Antibody mutations against a Mesorhizobium RpiR-type domain

The target is a Mesorhizobium protein containing an RpiR-type helix-turn-helix domain. Its sequence is: MKDAISATRPAIASSSGTASAACVPPSDLTALKQRLIGNSRALSKVVTRIARFALENPAEIAMSNGRKIANLLAVSPSSVTRFATALGFQNYAELRRFFQREVIKARQARN

The binder is an antibody Fv, with each chain numbered sequentially. It starts as: VH: DVQLQESGPSLVKPSQTLSLTCSVTGDSVSEDFWSWIRKFPGNRLEYMGFVDDEGNPYYNPSLKSRISITRDTSKNQYYLDLNSVTTEDTATYYCANNDLEYWGQGTLVTVSA VL: DIVLTQSPATLSVTPGNSVSLSCRASQSGGSSAHWYQQKSHESPRLLIKYSKILNSGIPSRFSGSGSGTDFTLSINSVETEDFGMYFCQQYYSLMITFGGGTKLEIK

Co-folded model of the target and the binder:
Amino acid sequence: MKDAISATRPAIASSSGTASAACVPPSDLTALKQRLIGNSRALSKVVTRIARFALENPAEIAMSNGRKIANLLAVSPSSVTRFATALGFQNYAELRRFFQREVIKARQARN
Amino acid sequence: DVQLQESGPSLVKPSQTLSLTCSVTGDSVSEDFWSWIRKFPGNRLEYMGFVDDEGNPYYNPSLKSRISITRDTSKNQYYLDLNSVTTEDTATYYCANNDLEYWGQGTLVTVSA
Amino acid sequence: DIVLTQSPATLSVTPGNSVSLSCRASQSGGSSAHWYQQKSHESPRLLIKYSKILNSGIPSRFSGSGSGTDFTLSINSVETEDFGMYFCQQYYSLMITFGGGTKLEIK
């Protein structure tokens, strides 16, 4: 089947010697931020824009499907998928569920 | 041209279940997240919950023990069931997509003996 | 558990004048504010999304600003069709929360 993986590759030498952070999704938002920093040179401008939106608006990600995010940011649906896979998620829905867990954790910590 | 239309009874007795249907045209129920919102007398809006594009429901914690949101993708409809209603559940009920851009017309449901 | 407080509760204005409506979140962690208009016997109408993005078909006299916990809807040169209720909204922790509303009425 068609794969768009040739446009994305691991680029950060600061990875701990594993070539693929994609084997395991980040455990929390801190780990997600660290992976984005570590991958920053490999990310397209479009994926970087999606990443910035997601970090600034985790509640929106938690409650929005990929089509809404793509339309809002004027990017292709495949770019939203690539954002998710670049972070080690199988697809956008898994990334969305990660954000759902994180916003619940953040609410509980504030209470 | 997404359109939503609520249907169901306008009068429900206390302790009964309020059941509403939202019929969607111009989009597929399987392709978006779909919500129920109500407006009480006095213009207070309350979000009740949504069902996502995989059929998983998410509820306002204040309603969690009484609410059910479901869908039927073959009929392009989704539903609200609110159990054990009281007069405090009297409100205009709206269906909407979850980004709240498309709303139904709203249906007034009165809970009265 | 987030509360959106809108002020003033009622705002009387002569058509042609400009107004600003306030929305304050009780705590951080919510989204940018979204703004809705609701006229008598109508459904809410999305005006502003993500604090400042005008929804399709909304007149440019509407604008939004703010971030964090403080948000503002501005209406430049109010027209008679603008009278009604205005609500702010945030996403917060798998919930949608609305403010209590501001009634914009003719002076």
């Amino acid at each position: 089947m068609k794969d768009a993986i040739s446009a994305t590759r691991p680029a950060i030498a600061s990875s701990s010697g594993t070539a693929s952070a994609a084997c395991v999704p980040p455990s929390d938002l801190t780990a997600l931020k660290q992976r984005l920093i570590g991958n920053s040179r490999a990310l397209s401008k479009v994926v970087t824009r999606i990443a910035r939106f997601a970090l600034e608006n985790p509640a929106e990600i938690a409650m929005s499907n990929g089509r809404k995010i793509a339309n809002l940011l004027a990017v292709s649906p495949s770019s939203v998928t690539r954002f998710a896979t670049a972070l080690g998620f199988q697809n956008y829905a898994e990334l969305r569920r990660f954000f759902q867990r994180e916003v619940i954790k953040a609410r509980q910590a504030r209470n | 041209d997404v359109q939503l239309q609520e249907s169901g009874p306008s009068l429900v007795k206390p302790s009964q279940t309020l059941s509403l249907t939202c019929s969607v045209t111009g989009d597929s129920v399987s392709e978006d997240f779909w919500s129920w919102i109500r407006k009480f007398p006095g213009n207070r809006l309350e979000y009740m919950g949504f069902v996502d594009d995989e059929g998983n429901p998410y509820y306002n914690p204040s309603l969690k023990s009484r609410i059910s949101i479901t869908r039927d993708t073959s009929k392009n409809q989704y539903y609200l069931d609110l159990n054990s209603v009281t007069t405090e559940d009297t409100a205009t009920y709206y269906c909407a997509n979850n980004d709240l851009e498309y709303w139904g017309q709203g249906t007034l449901v009165t809970v009265s003996a | 558990d987030i509360v959106l407080t809108q002020s003033p509760a009622t705002l009387s204005v002569t058509p042609g004048n400009s107004v600003s409506l306030s929305c304050r979140a009780s705590q951080s962690g919510g989204s940018s504010a979204h703004w809705y208009q609701q006229k008598s016997h109508e459904s809410p109408r999305l005006l502003i999304k993500y604090s400042k993005i005008l929804n399709s078909g909304i007149p440019s006299r509407f604008s939004g600003s703010g971030s964090g916990t403080d948000f503002t809807l501005s209406i430049n040169s109010v027209e008679t069709e603008d009278f009604g209720m205005y609500f702010c909204q945030q996403y917060y922790s798998l919930m949608i929360t609305f403010g209590g509303g501001t009634k914009l009425e003719i002076k």

The target site is mostly helical. It includes acidic E60, hydrophobic A62, M63, V103 and I104, a polar loop at S64 and N65, and basic R67, K68, R96, R97, R107 and R110. All structures and changes in binding described here are computed, with none measured. Each step is compared with the parent sequence, the best design up to that point.

Is light-chain Y92K predicted to make binding tighter, looser or the same? Much looser. This CDR-L3 tyrosine rests against target R107, and the lysine variant has no reliable modelled placement. Replacing a flat ring with a positive charge beside an arginine plausibly turns packing into repulsion.

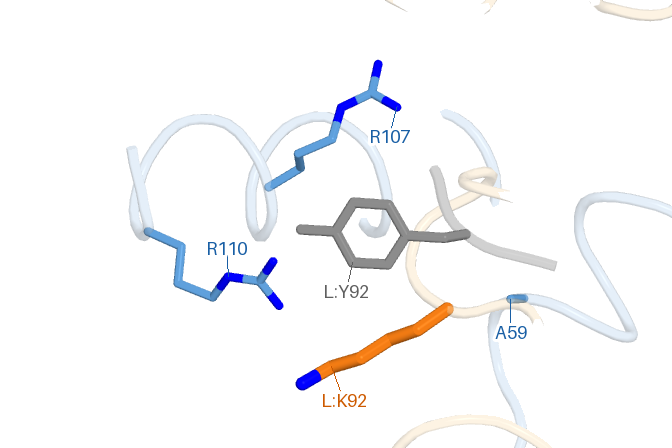
Light-chain Y92K near target R107 and R110, with the old side chain gray, the new one orange and target residues blue. Throughout, dashed lines are the polar contacts of just the one model drawn; the discussion ignores those that don't recur across predictions.

How does heavy-chain F33I rate for predicted binding? Most likely very harmful. The CDR-H1 phenylalanine lies against target M63, S64, N65 and R96, and with isoleucine the complex cannot be modelled with confidence. Both residues are hydrophobic, so the ring's shape probably matters.

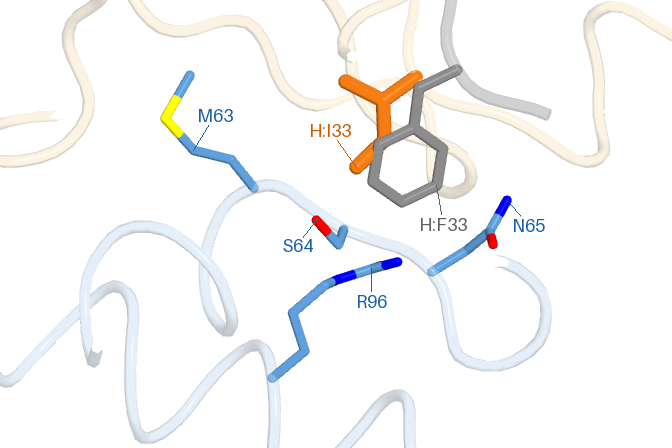
Heavy-chain F33I with target M63, S64, N65 and R96.

True or false: light-chain Y91L + S93D would favor binding? False; predicted binding is about the same, and the parent sequence stays. In CDR-L3, leucine keeps the tyrosine's packing against target E60 and M63 but loses its hydrogen bond to K68. Aspartate keeps the serine's contact with target R107, adding a backbone hydrogen bond there and a salt bridge to R110. Gains and losses may cancel.

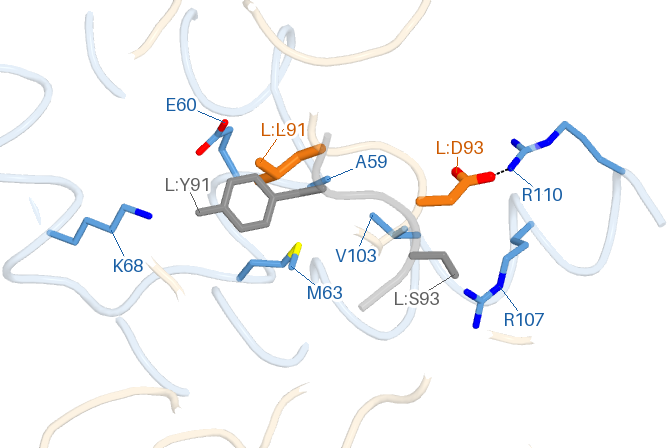
Light-chain Y91L + S93D with target E60, M63, K68, R107 and R110.

Would heavy-chain N98D + light-chain I96F boost affinity? No, predicted affinity falls sharply, and no dependable pose emerges. The CDR-H3 asparagine hydrogen-bonds to the backbone of target M63, while the CDR-L3 isoleucine only grazes that residue. Aspartate lacks the amide's hydrogen donor and phenylalanine may crowd the spot, so either could be responsible.

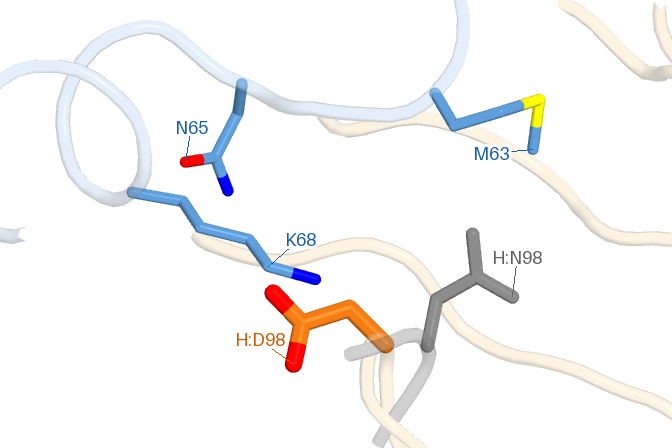
Heavy-chain N98D with target M63, N65 and K68.

What is the verdict on heavy-chain D53E + light-chain G29T? Binding is predicted to be much looser, with the placement uncertain. The CDR-H2 aspartate only brushes target N65 and R96, as the CDR-L1 glycine does target A59 and R110. Such faint contacts do not explain the result, though losing glycine might strain its loop.

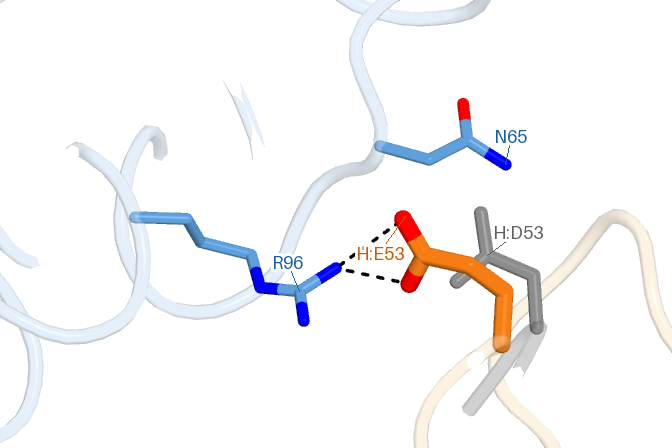
Heavy-chain D53E with target N65 and R96.

How should heavy-chain D53F + light-chain Y50R be rated? Very harmful to predicted binding, leaving no trustworthy model of the complex. The CDR-L2 tyrosine lies against target E60 and L72. Arginine could in principle pair with E60, but it gives up the ring, while phenylalanine removes a negative charge near target R96. Their effects cannot be separated.

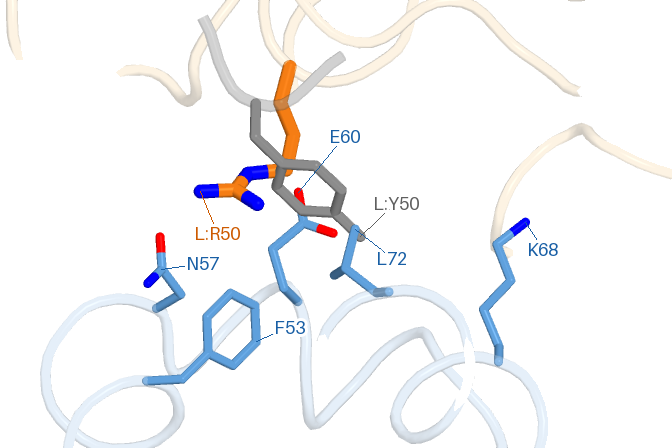
Light-chain Y50R with target F53, E60, K68 and L72.

True or false: light-chain L94Y would improve on the parent sequence? False; it is predicted to disfavor binding strongly. This CDR-L3 leucine nestles among target A62, Q100 and I104, and the tyrosine variant finds no convincing position. The space probably suits a compact aliphatic side chain better than a long, rigid ring.

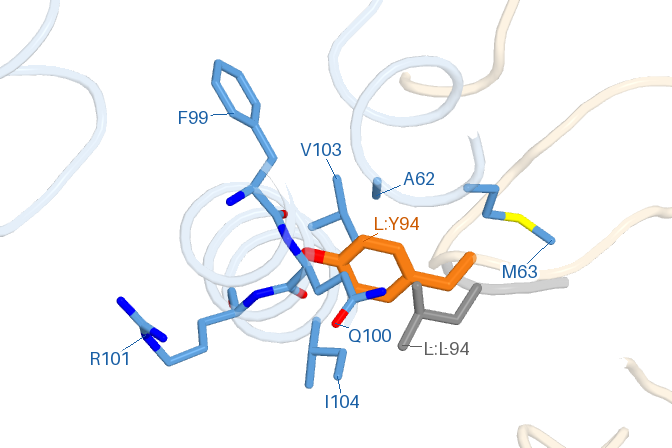
Light-chain L94Y laid onto the earlier design's pose, with target A62, Q100, V103 and I104.

Would light-chain M95V raise affinity? No, predicted affinity goes down. The CDR-L3 methionine only skims target M63, and valine skims M63 and R107. Neighboring light-chain L94 even gains packing against target M63, so the contacts leave the decline unexplained.

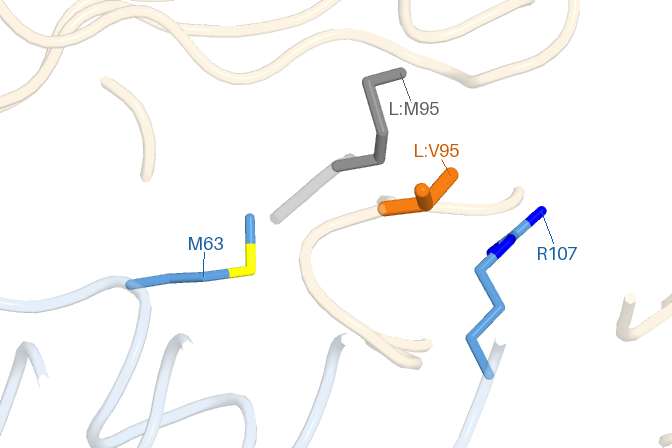
Light-chain M95V with target M63 and R107.

Does light-chain Y91R give tighter, looser or unchanged binding? Tighter, by prediction, and it enters the parent sequence. Arginine gives up the tyrosine's hydrogen bond to target K68, but keeps the packing against E60 and M63, extends it to A59 and forms a salt bridge with E60. A long side chain with a positive tip seems to suit this mixed hydrophobic and acidic patch. Elsewhere, heavy-chain D32 trades its bonds to target N65 and R67 for a salt bridge with K68, and light-chain Q27 gains a hydrogen bond to target R110.

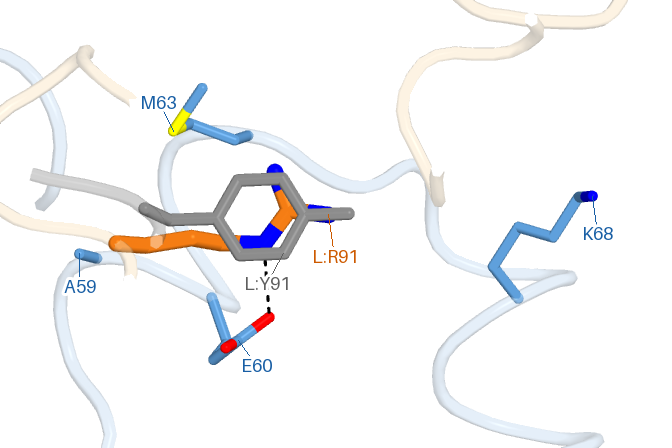
Light-chain Y91R with target A59, E60, M63 and K68.

How does heavy-chain N98T + light-chain M95P rate? Most likely harmful to predicted binding. Threonine touches target M63 but loses the asparagine's hydrogen bond to its backbone, and proline makes no lasting target contact. The pose shifts, heavy-chain Y58 loses its hold on target Q100, and heavy-chain D99 comes near the like charge of target E60. Either mutation could drive the shift.

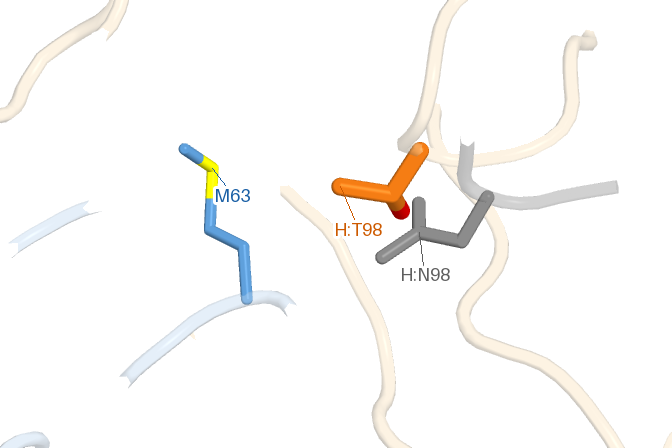
Heavy-chain N98T with target M63.

True or false: heavy-chain F33Q + light-chain S93A would favor binding? False; predicted binding is far weaker, and the pose is unresolved. Glutamine removes the ring that covers target M63 through N65, while alanine trims the serine beside target R107. The earlier isoleucine result makes ring loss a plausible cause, though this pair does not isolate it.

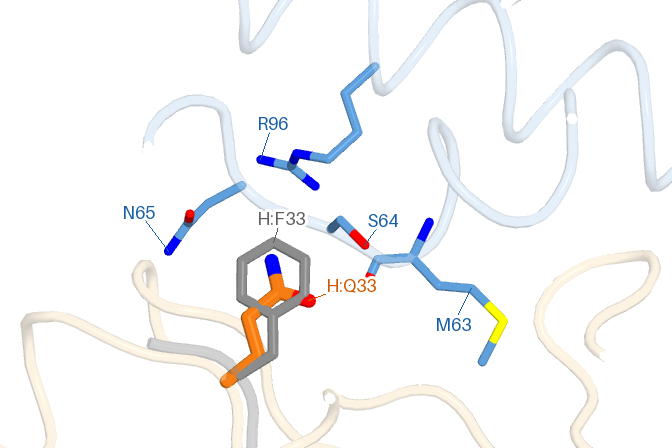
Heavy-chain F33Q laid onto the earlier design's pose, with target M63, S64, N65 and R96.

Would heavy-chain F33Y + light-chain S32P increase affinity? No, predicted affinity drops steeply, with no reliable placement. Tyrosine keeps the ring but adds a hydroxyl that may not fit against the target loop. The CDR-L1 serine hardly reaches target N57, yet proline could distort the binder's backbone there.

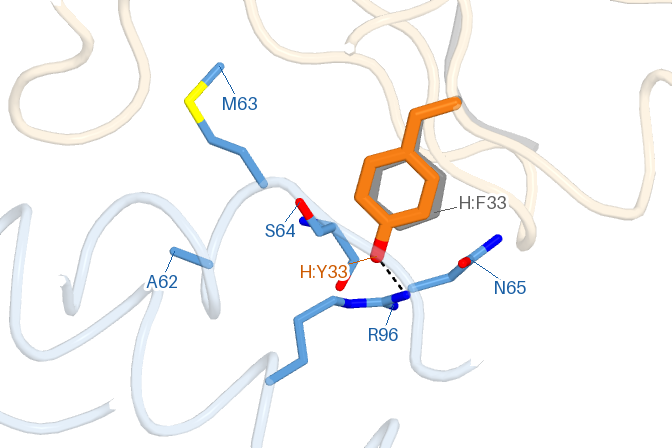
Heavy-chain F33Y with target M63, S64, N65 and R96.

Is light-chain L94S expected to tighten binding, loosen it or leave it alone? It should loosen it greatly. Leucine sits snugly against target A62, Q100, V103 and I104, which serine only brushes. Light-chain R91 gains a hydrogen bond to target S64, while heavy-chain D53 loses the salt bridge it has by now formed with target R96. If tyrosine is too bulky here, serine appears too small and polar.

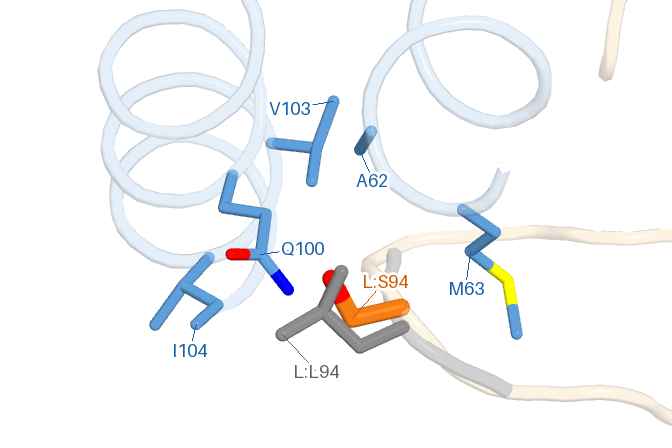
Light-chain L94S with target A62, Q100, V103 and I104.

What rating does heavy-chain E54R + light-chain L94K get? Very harmful to predicted binding, with no credible pose. Arginine reverses the charge of a CDR-H2 glutamate paired with target R97, and lysine brings a charge into the leucine's largely hydrophobic niche. Both look unfavorable, but their shares are unknown.

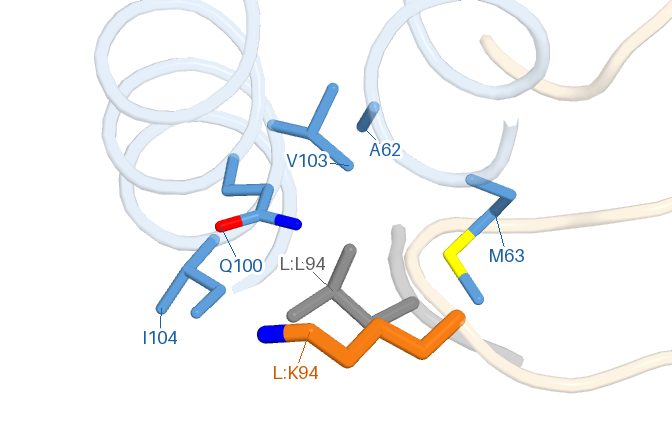
Light-chain L94K with target A62, Q100, V103 and I104.

True or false: heavy-chain E54D + Y58L would help binding? False; the prediction is much worse. The shorter acid pairs with target R96 instead of R97, and leucine loses the CDR-H2 tyrosine's packing and hydrogen bond with target Q100. Heavy-chain Y47 and F50 also lose contact with target M63, and light-chain H34 loses its hydrogen bond to target E60. Keeping the charge and a hydrophobic residue seems insufficient when reach and shape change.

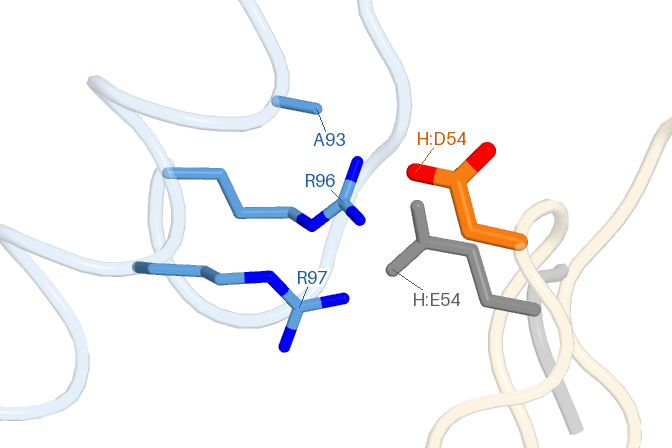
Heavy-chain E54D with target R96 and R97.

Would heavy-chain D52Y + D53L boost affinity? No, predicted affinity is far lower, and the binder's position is in doubt. Both CDR-H2 aspartates form salt bridges with target R96 in the parent sequence. Bulky neutral residues cannot supply that charge pairing, which probably contributes to the loss.

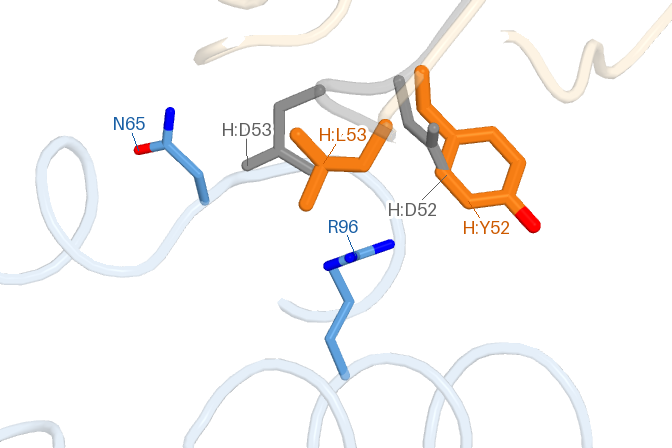
Heavy-chain D52Y + D53L laid onto the earlier design's pose, with target N65 and R96.

What is the verdict on heavy-chain F33Y + light-chain M95D? Predicted binding is much looser, again without a settled pose. Aspartate replaces a methionine in faint contact with target M63 and R107, and tyrosine adds its hydroxyl by the target loop. Both pairs containing F33Y fare badly, which casts suspicion on it, but light-chain position 95 is also sensitive on its own.

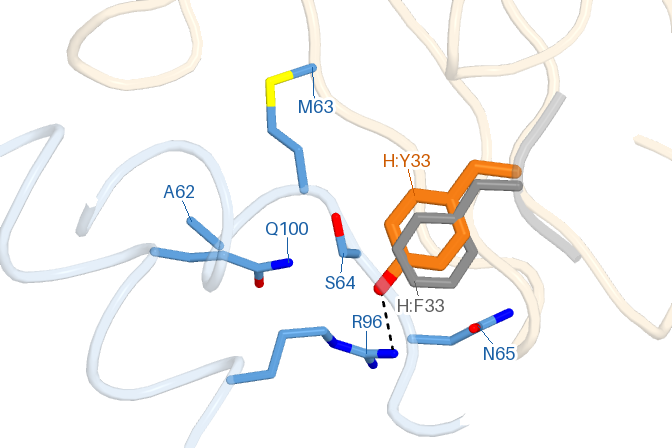
Heavy-chain F33Y with target A62, M63, R96 and Q100.

How does heavy-chain E31R + D99Q rate? Most likely beneficial to predicted binding, and both mutations are kept. In CDR-H3, glutamine gives up the aspartate's salt bridge with target K68 but still lies against it and adds a hydrogen bond to target S64. Heavy-chain E101 takes up pairing with target K68. In CDR-H1, arginine keeps the backbone hydrogen bond to target N65 and adds another to R67, despite their like charges. Heavy-chain D53 swaps its bridge with target R96 for a hydrogen bond to N65. Better bonding around the target loop may explain the gain, but neither mutation can take sole credit.

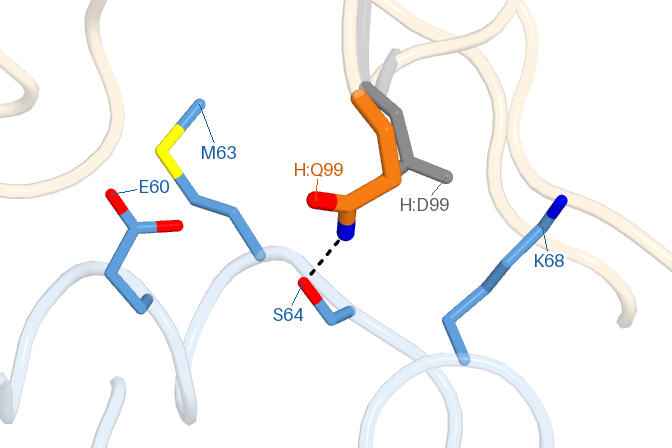
Heavy-chain D99Q with target E60, M63, S64 and K68.

The best design carries light-chain Y91R and heavy-chain E31R + D99Q. It is predicted to bind far better than the start, with a confidently modelled interface. Its sequence is: VH: DVQLQESGPSLVKPSQTLSLTCSVTGDSVSRDFWSWIRKFPGNRLEYMGFVDDEGNPYYNPSLKSRISITRDTSKNQYYLDLNSVTTEDTATYYCANNQLEYWGQGTLVTVSA VL: DIVLTQSPATLSVTPGNSVSLSCRASQSGGSSAHWYQQKSHESPRLLIKYSKILNSGIPSRFSGSGSGTDFTLSINSVETEDFGMYFCQQRYSLMITFGGGTKLEIK

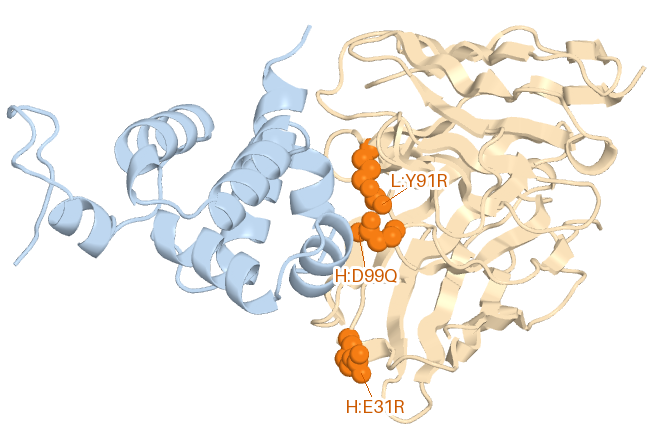
The final complex, with the target pale blue, the binder pale orange and side chains that differ from the start as orange spheres.

The predictions favor close hydrophobic packing around target M63, with phenylalanine at heavy-chain 33, and a leucine at light-chain 94 against target A62, V103 and I104. They favor arginine at light-chain 91 to pair with target E60, and tyrosine at light-chain 92 beside target R107. With less certainty, because the mutations came in pairs, they favor acids at heavy-chain 52 and 54 facing target R96 and R97, tyrosines at heavy-chain 58 and light-chain 50, and asparagine at heavy-chain 98 for the backbone of target M63. Heavy-chain R31 and Q99 together suit the target's S64 to K68 stretch.

The predictions argue against replacing heavy-chain F33, making light-chain L94 much larger or smaller, stripping the acids from CDR-H2, or placing lysine at light-chain 92. Even a position with little target contact, such as light-chain M95, may be costly to change.